Student: What surface does this minibinder cover on its target, the DZANK-type domain-containing protein from the Parcubacteria group?

The target sequence is: MDRNIKNIISSKICSHCGGETDGWRCAVCGQEAAQYDPLHKCGGGKFQPKCKACGQAEDNCTCAKTNL

The starting binder is: SPMRRAAIAAVLGIAERMVGGYEVPEDEMVRALERLAELASNRDIRRVRDRLRRVLREHPLSSYNRRHLRLMVLALEHVLAANQ

This is the structural model for those sequences.
Amino acid sequence: MDRNIKNIISSKICSHCGGETDGWRCAVCGQEAAQYDPLHKCGGGKFQPKCKACGQAEDNCTCAKTNL
Amino acid sequence: SPMRRAAIAAVLGIAERMVGGYEVPEDEMVRALERLAELASNRDIRRVRDRLRRVLREHPLSSYNRRHLRLMVLALEHVLAANQ
Repeated sequence: MDRNIKNIISSKICSHCGGETDGWRCAVCGQEAAQYDPLHKCGGGKFQPKCKACGQAEDNCTCAKTNL
Repeated sequence: SPMRRAAIAAVLGIAERMVGGYEVPEDEMVRALERLAELASNRDIRRVRDRLRRVLREHPLSSYNRRHLRLMVLALEHVLAANQ
């Protein structure tokens, strides 16, 4: 039985669908970046992992959940 | 058993701290989830998952805590799928 709890908690997966992420995107303004920028300021948004399948910040992801 | 109940309480206690605004280290989340998966029945694991889902629906959380609570739910869904 393969339990990937550490990989799920410690990996950069989309918290909505469980899919892979690639880069970062702000859920509020839509700006993208390859590297996390903690100084991003757009009036309340912060960079989130970007879902590879749909290209949205994880809070905006509508992908179907995957089996991890 | 007392160990099973402690494993359940540890996971739920992490969620309570998140509601209180405290950030919990990832390694503590991993250890608590691993113990729950080791010691609890699928019924208990589903009950804990559903409780975490309720916390996500009902309580404001920081972005960090909301992300990690969602990841904890996904981890339990993975455990349940693997146990079938």

Tutor: It covers a hydrophobic helix face bearing Ile5, Ile8 and Ile9, a loop with Ile13 and Ser15, the acidic pair Glu58 and Asp59, and a tail with Lys65 and Leu68. Binder helices 2 and 4 make most of the contacts. All structures here, and all verdicts on whether an edit strengthens, weakens or maintains binding, are computed rather than measured.

Student: With the starting binder as the baseline, what does A82H do?

Tutor: It ranks better and becomes the baseline. On binder helix 4, Ala82 only grazes target Met1, and His82 only grazes target Leu68. Elsewhere, binder Val30 gains contact with target Ile5, and binder Arg67 with target Pro49, so the benefit may be indirect.

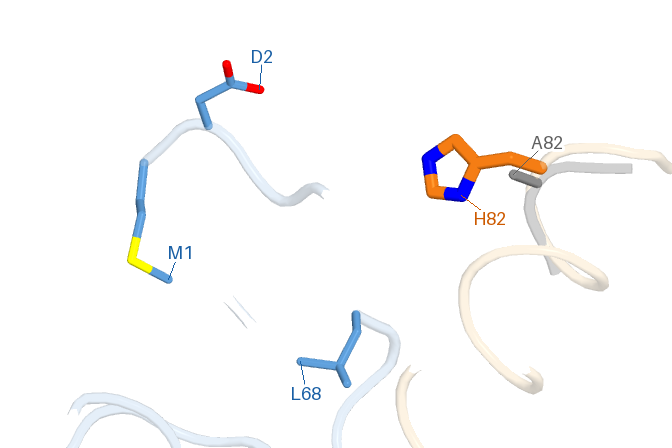
A82H is shown with the old side chain gray, the new one orange, and target Met1, Asp2 and Leu68 blue. Dashes in these pictures mark polar contacts in a single prediction; some don't hold up in repeat predictions, and the text doesn't count them.

Student: What about H68R+R70L+E77Y?

Tutor: Predicted affinity decreases sharply, and the binder cannot be placed reliably. In the baseline, binder Arg70 lies against target Ser15 and forms a salt bridge with Asp59, binder Glu77 pairs with target Lys65, and binder His68 skims target Ile9. Removing those charge pairs is a plausible cause.

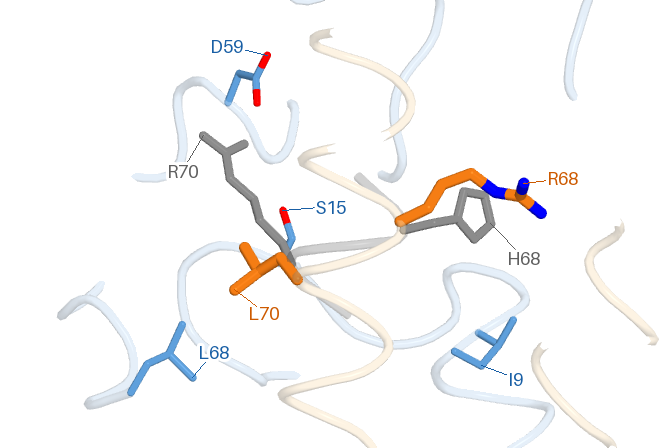
R70L and H68R are shown with target Ile9, Ser15, Asp59 and Leu68.

Student: And R70S alone?

Tutor: It ranks far worse, with no dependable bound structure. Serine is short and neutral, so it probably can neither cover target Ser15 nor replace the salt bridge to Asp59. Here the cost traces to binder position 70 alone.

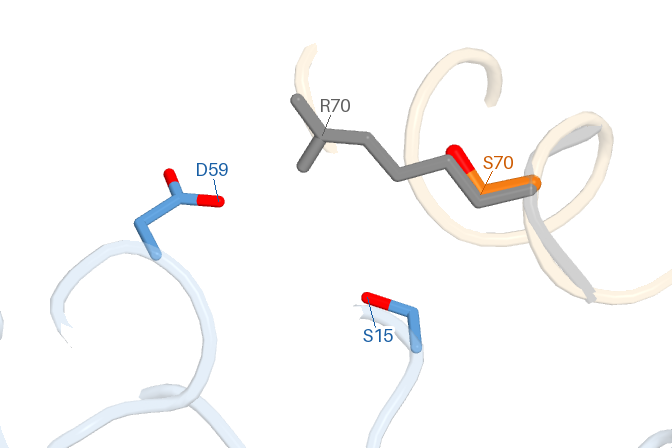
R70S is overlaid on the baseline pose beside target Ser15 and Asp59.

Student: How does E26Q+M29L+A75G fare?

Tutor: Predicted affinity is essentially unchanged, so the baseline stays. Binder Gln26 rests on target Ile9 as the glutamate does, suggesting that the charge matters little. Binder Leu29 and Gly75 keep only faint contact with target Ile9 and Ile8, respectively, a loosening that seems tolerated in this combination.

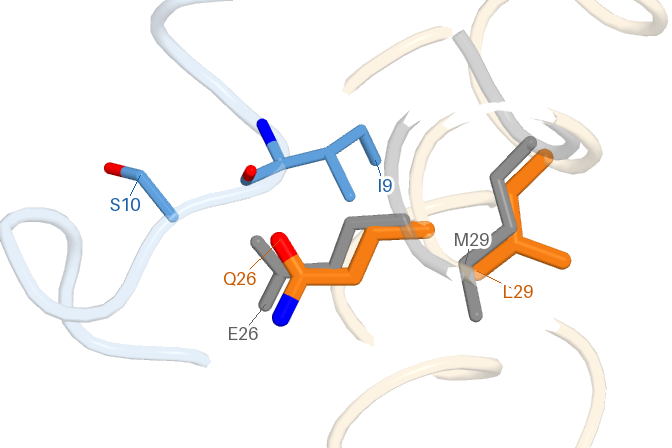
E26Q and M29L appear with target Ile9 and Ser10.

Student: What happens with M29V+L33I+E34D?

Tutor: This variant is predicted to bind more weakly. Binder Val29 still meets target Ile9, but binder Ile33 holds only target Ile5, where leucine spans both. Binder Asp34 contacts target Met1 instead of Ile5. Binder Val30, Ala75 and His78 also lose links to target Ile5, Ile8 and Arg3, respectively. Poorer coverage of the hydrophobic helix may explain the drop.

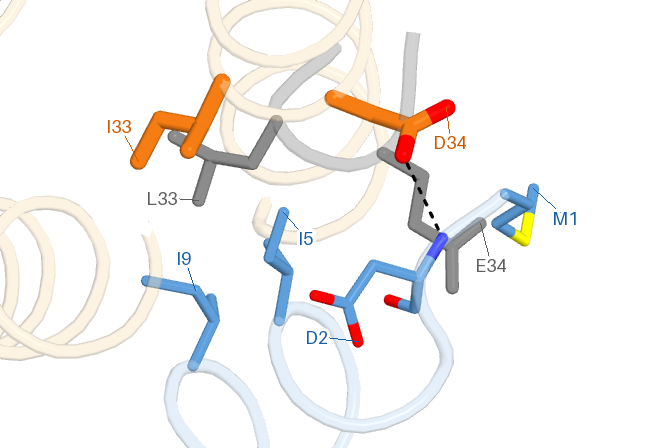
L33I and E34D appear with target Met1, Asp2, Ile5 and Ile9.

Student: What does L74M do?

Tutor: It ranks worse. Binder Leu74 sits among target Ser15, Lys65 and Leu68. Methionine reaches target His16 and Gly18 but leaves Lys65, which also loses its salt bridge to binder Edge-facing Glu77. Binder Val30 parts from target Ile5 too. The longer, more flexible chain may unsettle the surrounding fit.

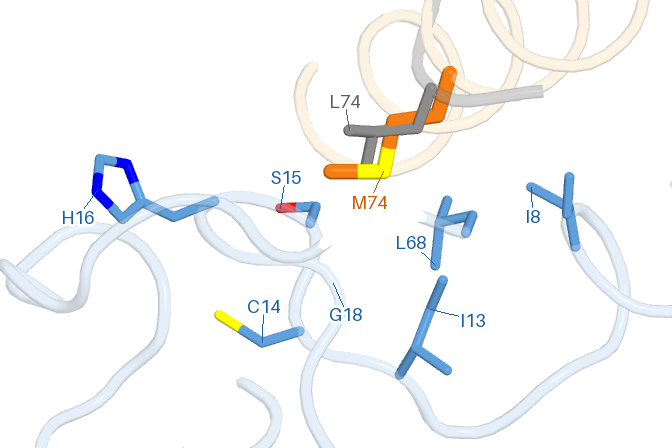
L74M is drawn with target residues including Ser15, His16, Gly18 and Leu68.

Student: And R70T+L71Y+A75L?

Tutor: It is predicted to bind much more weakly, and its placement is uncertain. The edits remove binder Arg70 and enlarge both Leu71, which nestles against target Ile9, Ile13 and Ser15, and binder Ala75, which faces target Ile8. Crowding is possible, though losing the arginine could be enough.

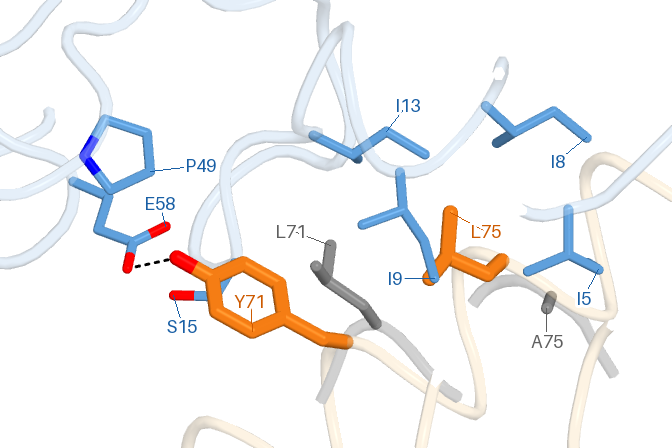
L71Y and A75L are drawn with target residues including Ile8, Ile9, Ile13 and Ser15.

Student: How about M29L+V30F+R70N?

Tutor: It ranks far worse and yields no trustworthy complex. Asparagine lacks the charge that pairs binder Arg70 with target Asp59. Phenylalanine may also be too bulky where binder Val30 meets target Ile5, Lys6 and Ile9, but the effects cannot be separated.

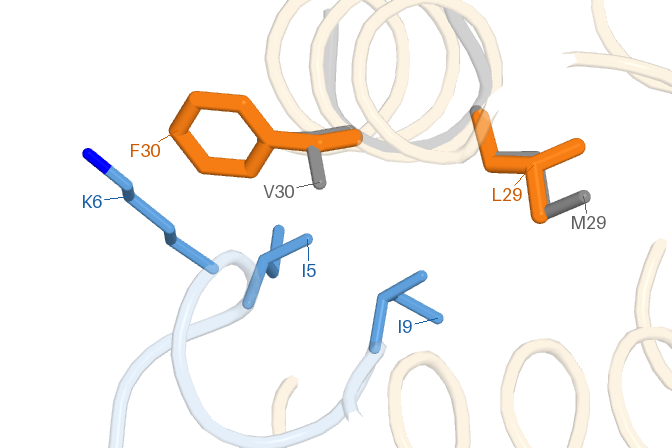
V30F and M29L are overlaid on the baseline pose beside target Ile5, Lys6 and Ile9.

Student: What comes of L74Y?

Tutor: A large decrease in predicted affinity. The new contacts cannot be read reliably, but a rigid ring with a polar tip may not fit the space leucine occupies between the target's Ser15 loop and its tail.

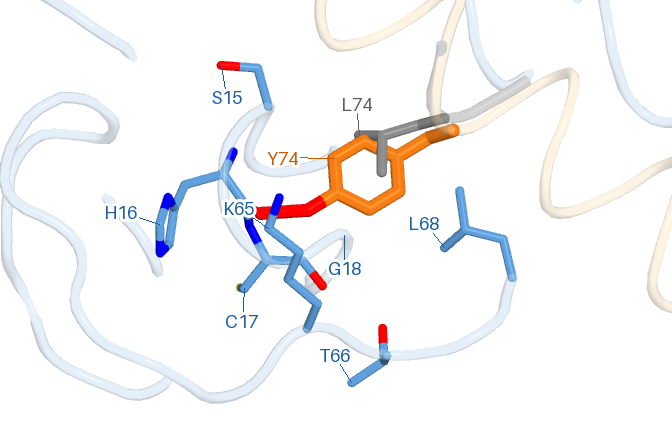
L74Y is shown with target residues including Ser15, Lys65 and Leu68.

Student: What about M29V+P60R+H78S?

Tutor: Predicted affinity increases, and all three edits join the baseline. Binder His78 touches target Arg3, Ile8 and Leu68. The smaller serine gives up Arg3 and Ile8, keeps the contact and backbone hydrogen bond with Leu68, and adds a hydrogen bond to target Asn4. Binder Val29 stays on target Ile9, while binder loop position 60 has no lasting contact before or after. Binder His82 settles against target Met1, and binder Val30 leaves target Ile5. The new hydrogen bond may help, but no variant isolates it.

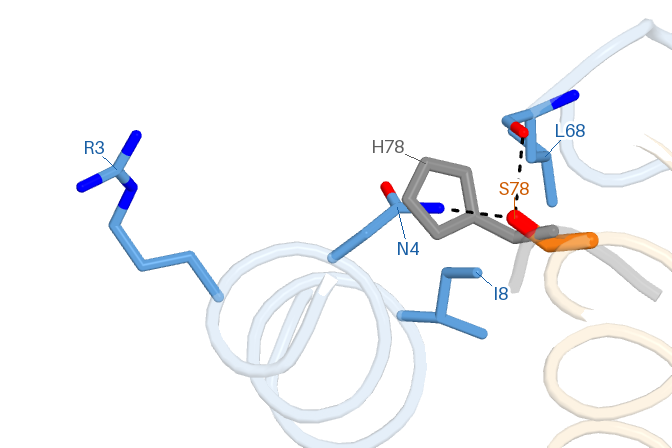
H78S is shown with target Arg3, Asn4, Ile8 and Leu68.

Student: How does V30I+L71Y+L74G compare?

Tutor: It ranks far worse, with no clear docking position. Glycine removes the side chain that meets target Ser15, Lys65 and Leu68, while the other edits add bulk near target Ile9. A cavity, crowding or both could be responsible.

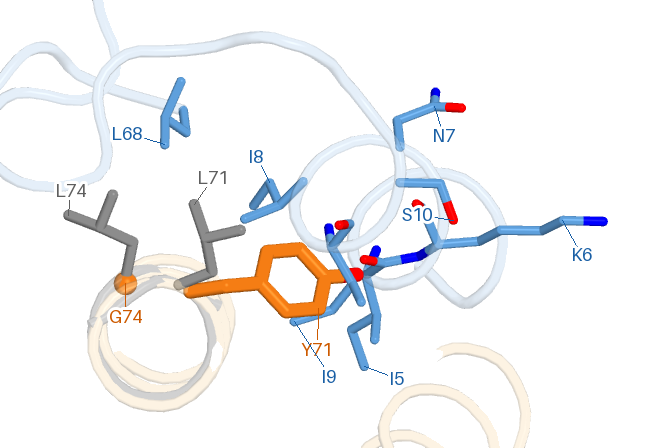
L71Y and L74G are superimposed on the baseline pose with target residues including Ile8, Ile9 and Leu68.

Student: And R67E+R70N+M72I?

Tutor: Predicted affinity decreases steeply, leaving the complex unresolved. Binder Arg67 forms hydrogen bonds to the backbone of target Ser11 and Ile13 and a salt bridge with Glu58, which glutamate would be expected to repel. The bridge from binder Arg70 goes too. Binder Met72 only brushes target Ile9, making it a less likely cause.

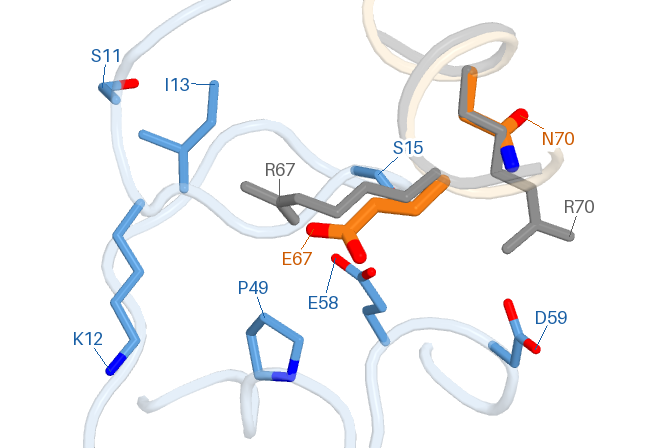
R67E and R70N are superimposed on the baseline pose with target residues including Ser11, Ile13, Glu58 and Asp59.

Student: What does V30D do?

Tutor: The variant is predicted to bind far more weakly and finds no convincing position. Binder Val30 lies against target Lys6 and Ile9. Aspartate might seem a partner for the lysine, but burying a charge beside isoleucine probably costs more than pairing could return.

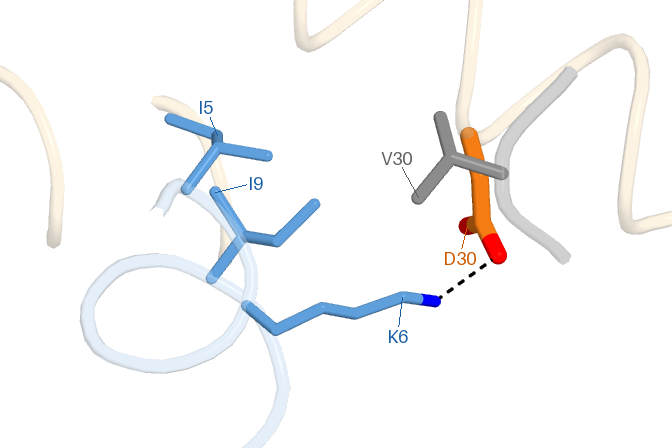
V30D appears with target Ile5, Lys6 and Ile9.

Student: How does L74R fare?

Tutor: It ranks far worse. Arginine keeps target Leu68 and forms hydrogen bonds to the backbone of target Cys17 and Thr66, while binder Leu71 gains target Ile8. However, the leucine's contacts with target Ser15 and Lys65 disappear. The new bonds apparently do not compensate for a snug nonpolar fit.

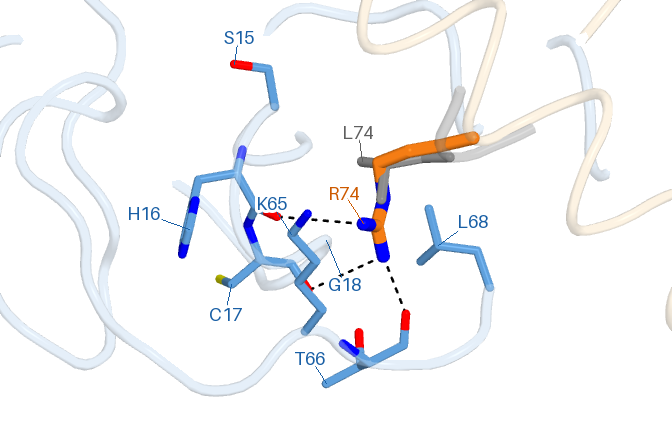
L74R appears with target residues including Ser15, Cys17, Thr66 and Leu68.

Student: And L74V?

Tutor: Predicted affinity decreases greatly, and no reliable arrangement emerges. Valine is hydrophobic but shorter, and its branching near the backbone suits helices less well. It may fail to span target Ser15, Lys65 and Leu68.

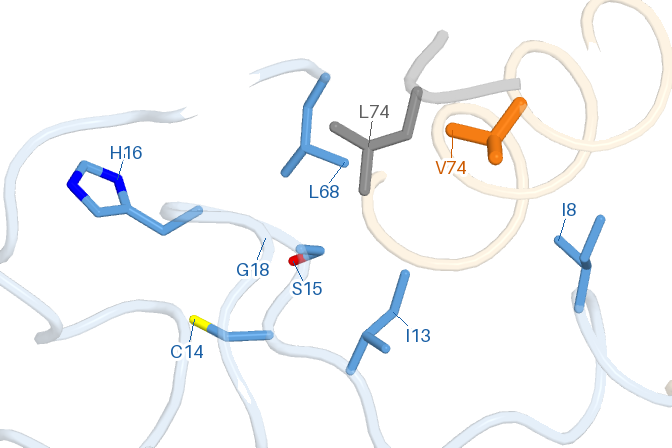
L74V is drawn with target residues including Ile13, Ser15 and Leu68.

Student: What about L74R+S78E+H82E?

Tutor: It ranks far worse, with its placement in doubt. L74R is already costly alone. The glutamates may also disturb the hydrogen bonds from binder Ser78 to target Asn4 and Leu68, and the contact of binder His82 with target Met1.

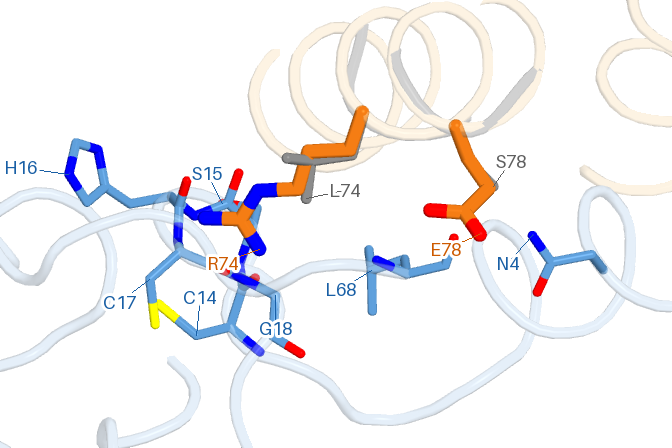
L74R and S78E are overlaid on the baseline pose with target residues including Asn4, Ser15 and Leu68.

Student: What happens with S63Y?

Tutor: It is predicted to bind more tightly and becomes the baseline. Binder Ser63 hardly reaches target Gln48. Tyrosine lies against target Gln48, Glu58 and Asp59 and forms a hydrogen bond with Glu58. Its ring probably extends the covered surface while its hydroxyl suits the acidic patch.

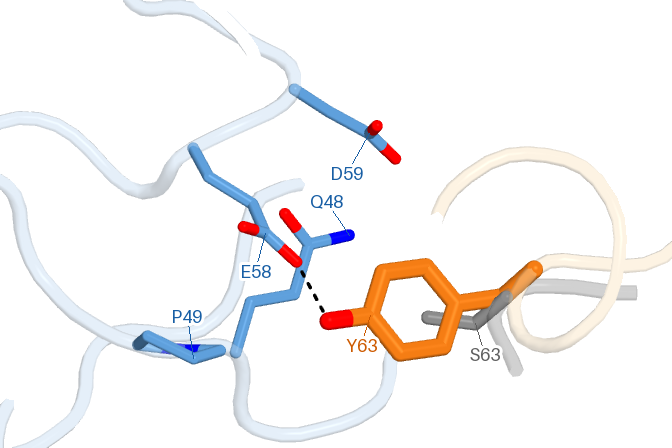
S63Y is shown with target Gln48, Pro49, Glu58 and Asp59.

Student: How about L33Y+Y63Q+A75M?

Tutor: This variant ranks far worse and has no well-defined complex. It removes the ring at binder position 63 and adds bulk where binder Leu33 meets target Ile5 and Ile9 and binder Ala75 meets target Ile8. Any of these could contribute.

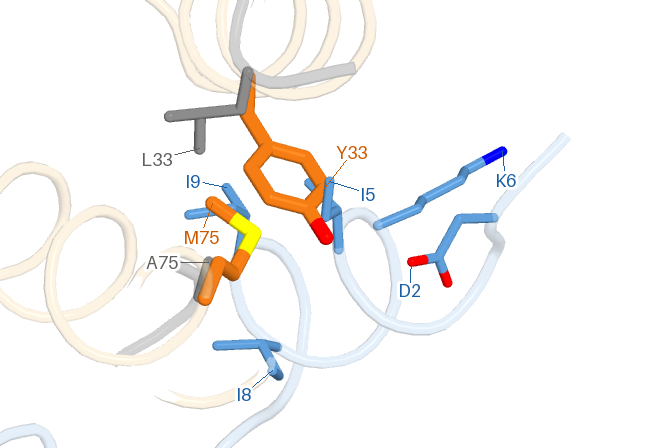
L33Y and A75M are overlaid on the baseline pose with target residues including Ile5, Ile8 and Ile9.

Student: And Y63L+L74R+S78E?

Tutor: Much weaker binding is predicted, with no dependable contacts to inspect. Leucine cannot make the hydrogen bond from binder Tyr63 to target Glu58, and glutamate may fit poorly beside target Asn4, though L74R could account for the drop by itself.

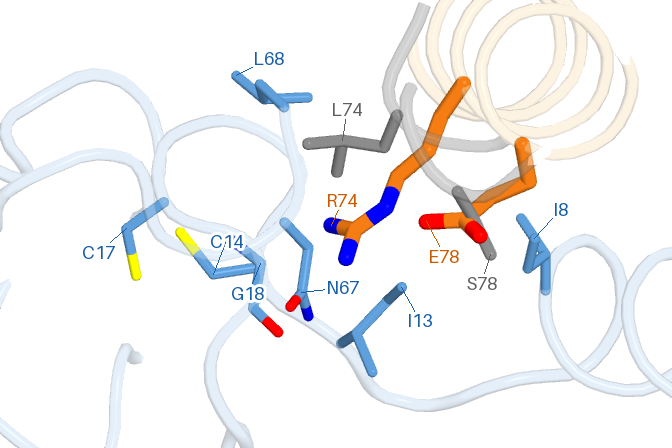
L74R and S78E are drawn with target residues including Cys17, Gly18, Asn67 and Leu68.

Student: Which design is best overall?

Tutor: The one carrying M29V+P60R+S63Y+H78S+A82H. It ranks far better than the start, and its interface is predicted with confidence.

Its sequence is: SPMRRAAIAAVLGIAERMVGGYEVPEDEVVRALERLAELASNRDIRRVRDRLRRVLREHRLSYYNRRHLRLMVLALESVLAHNQ

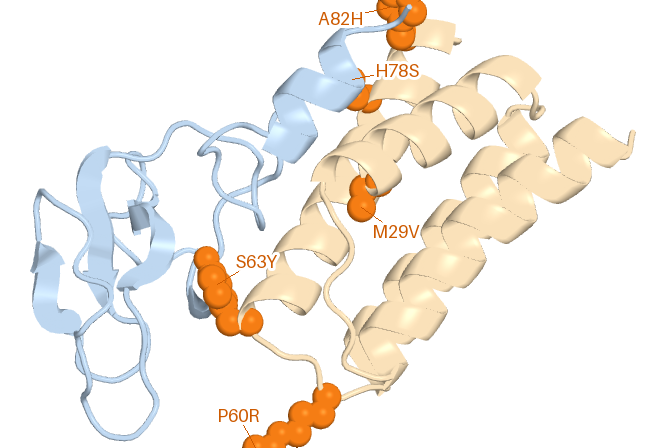
The whole final complex shows the target in pale blue, the binder in pale orange, and side chains that differ from the start as orange spheres.

Student: So what does this target want from a binder?

Tutor: The predictions favor arginines at binder positions 66, 67 and 70 facing target Glu58 and Asp59, with the clearest evidence for Arg70, and a tyrosine at binder position 63 over the same patch. Against the target's isoleucines, they favor modestly sized nonpolar side chains such as binder Val30, Leu33, Leu71 and Ala75. At binder position 74, leucine outranks methionine, valine, tyrosine and arginine. Near the target's tail, the favored design keeps Glu77 for a salt bridge and Ser78 for hydrogen bonds, though neither is tested alone.

The predictions argue against removing binder Arg70, putting an acid at position 30 or changing the shape of Leu74. More tentatively, since those edits come in groups, they also disfavor bulky side chains against the target's hydrophobic helix.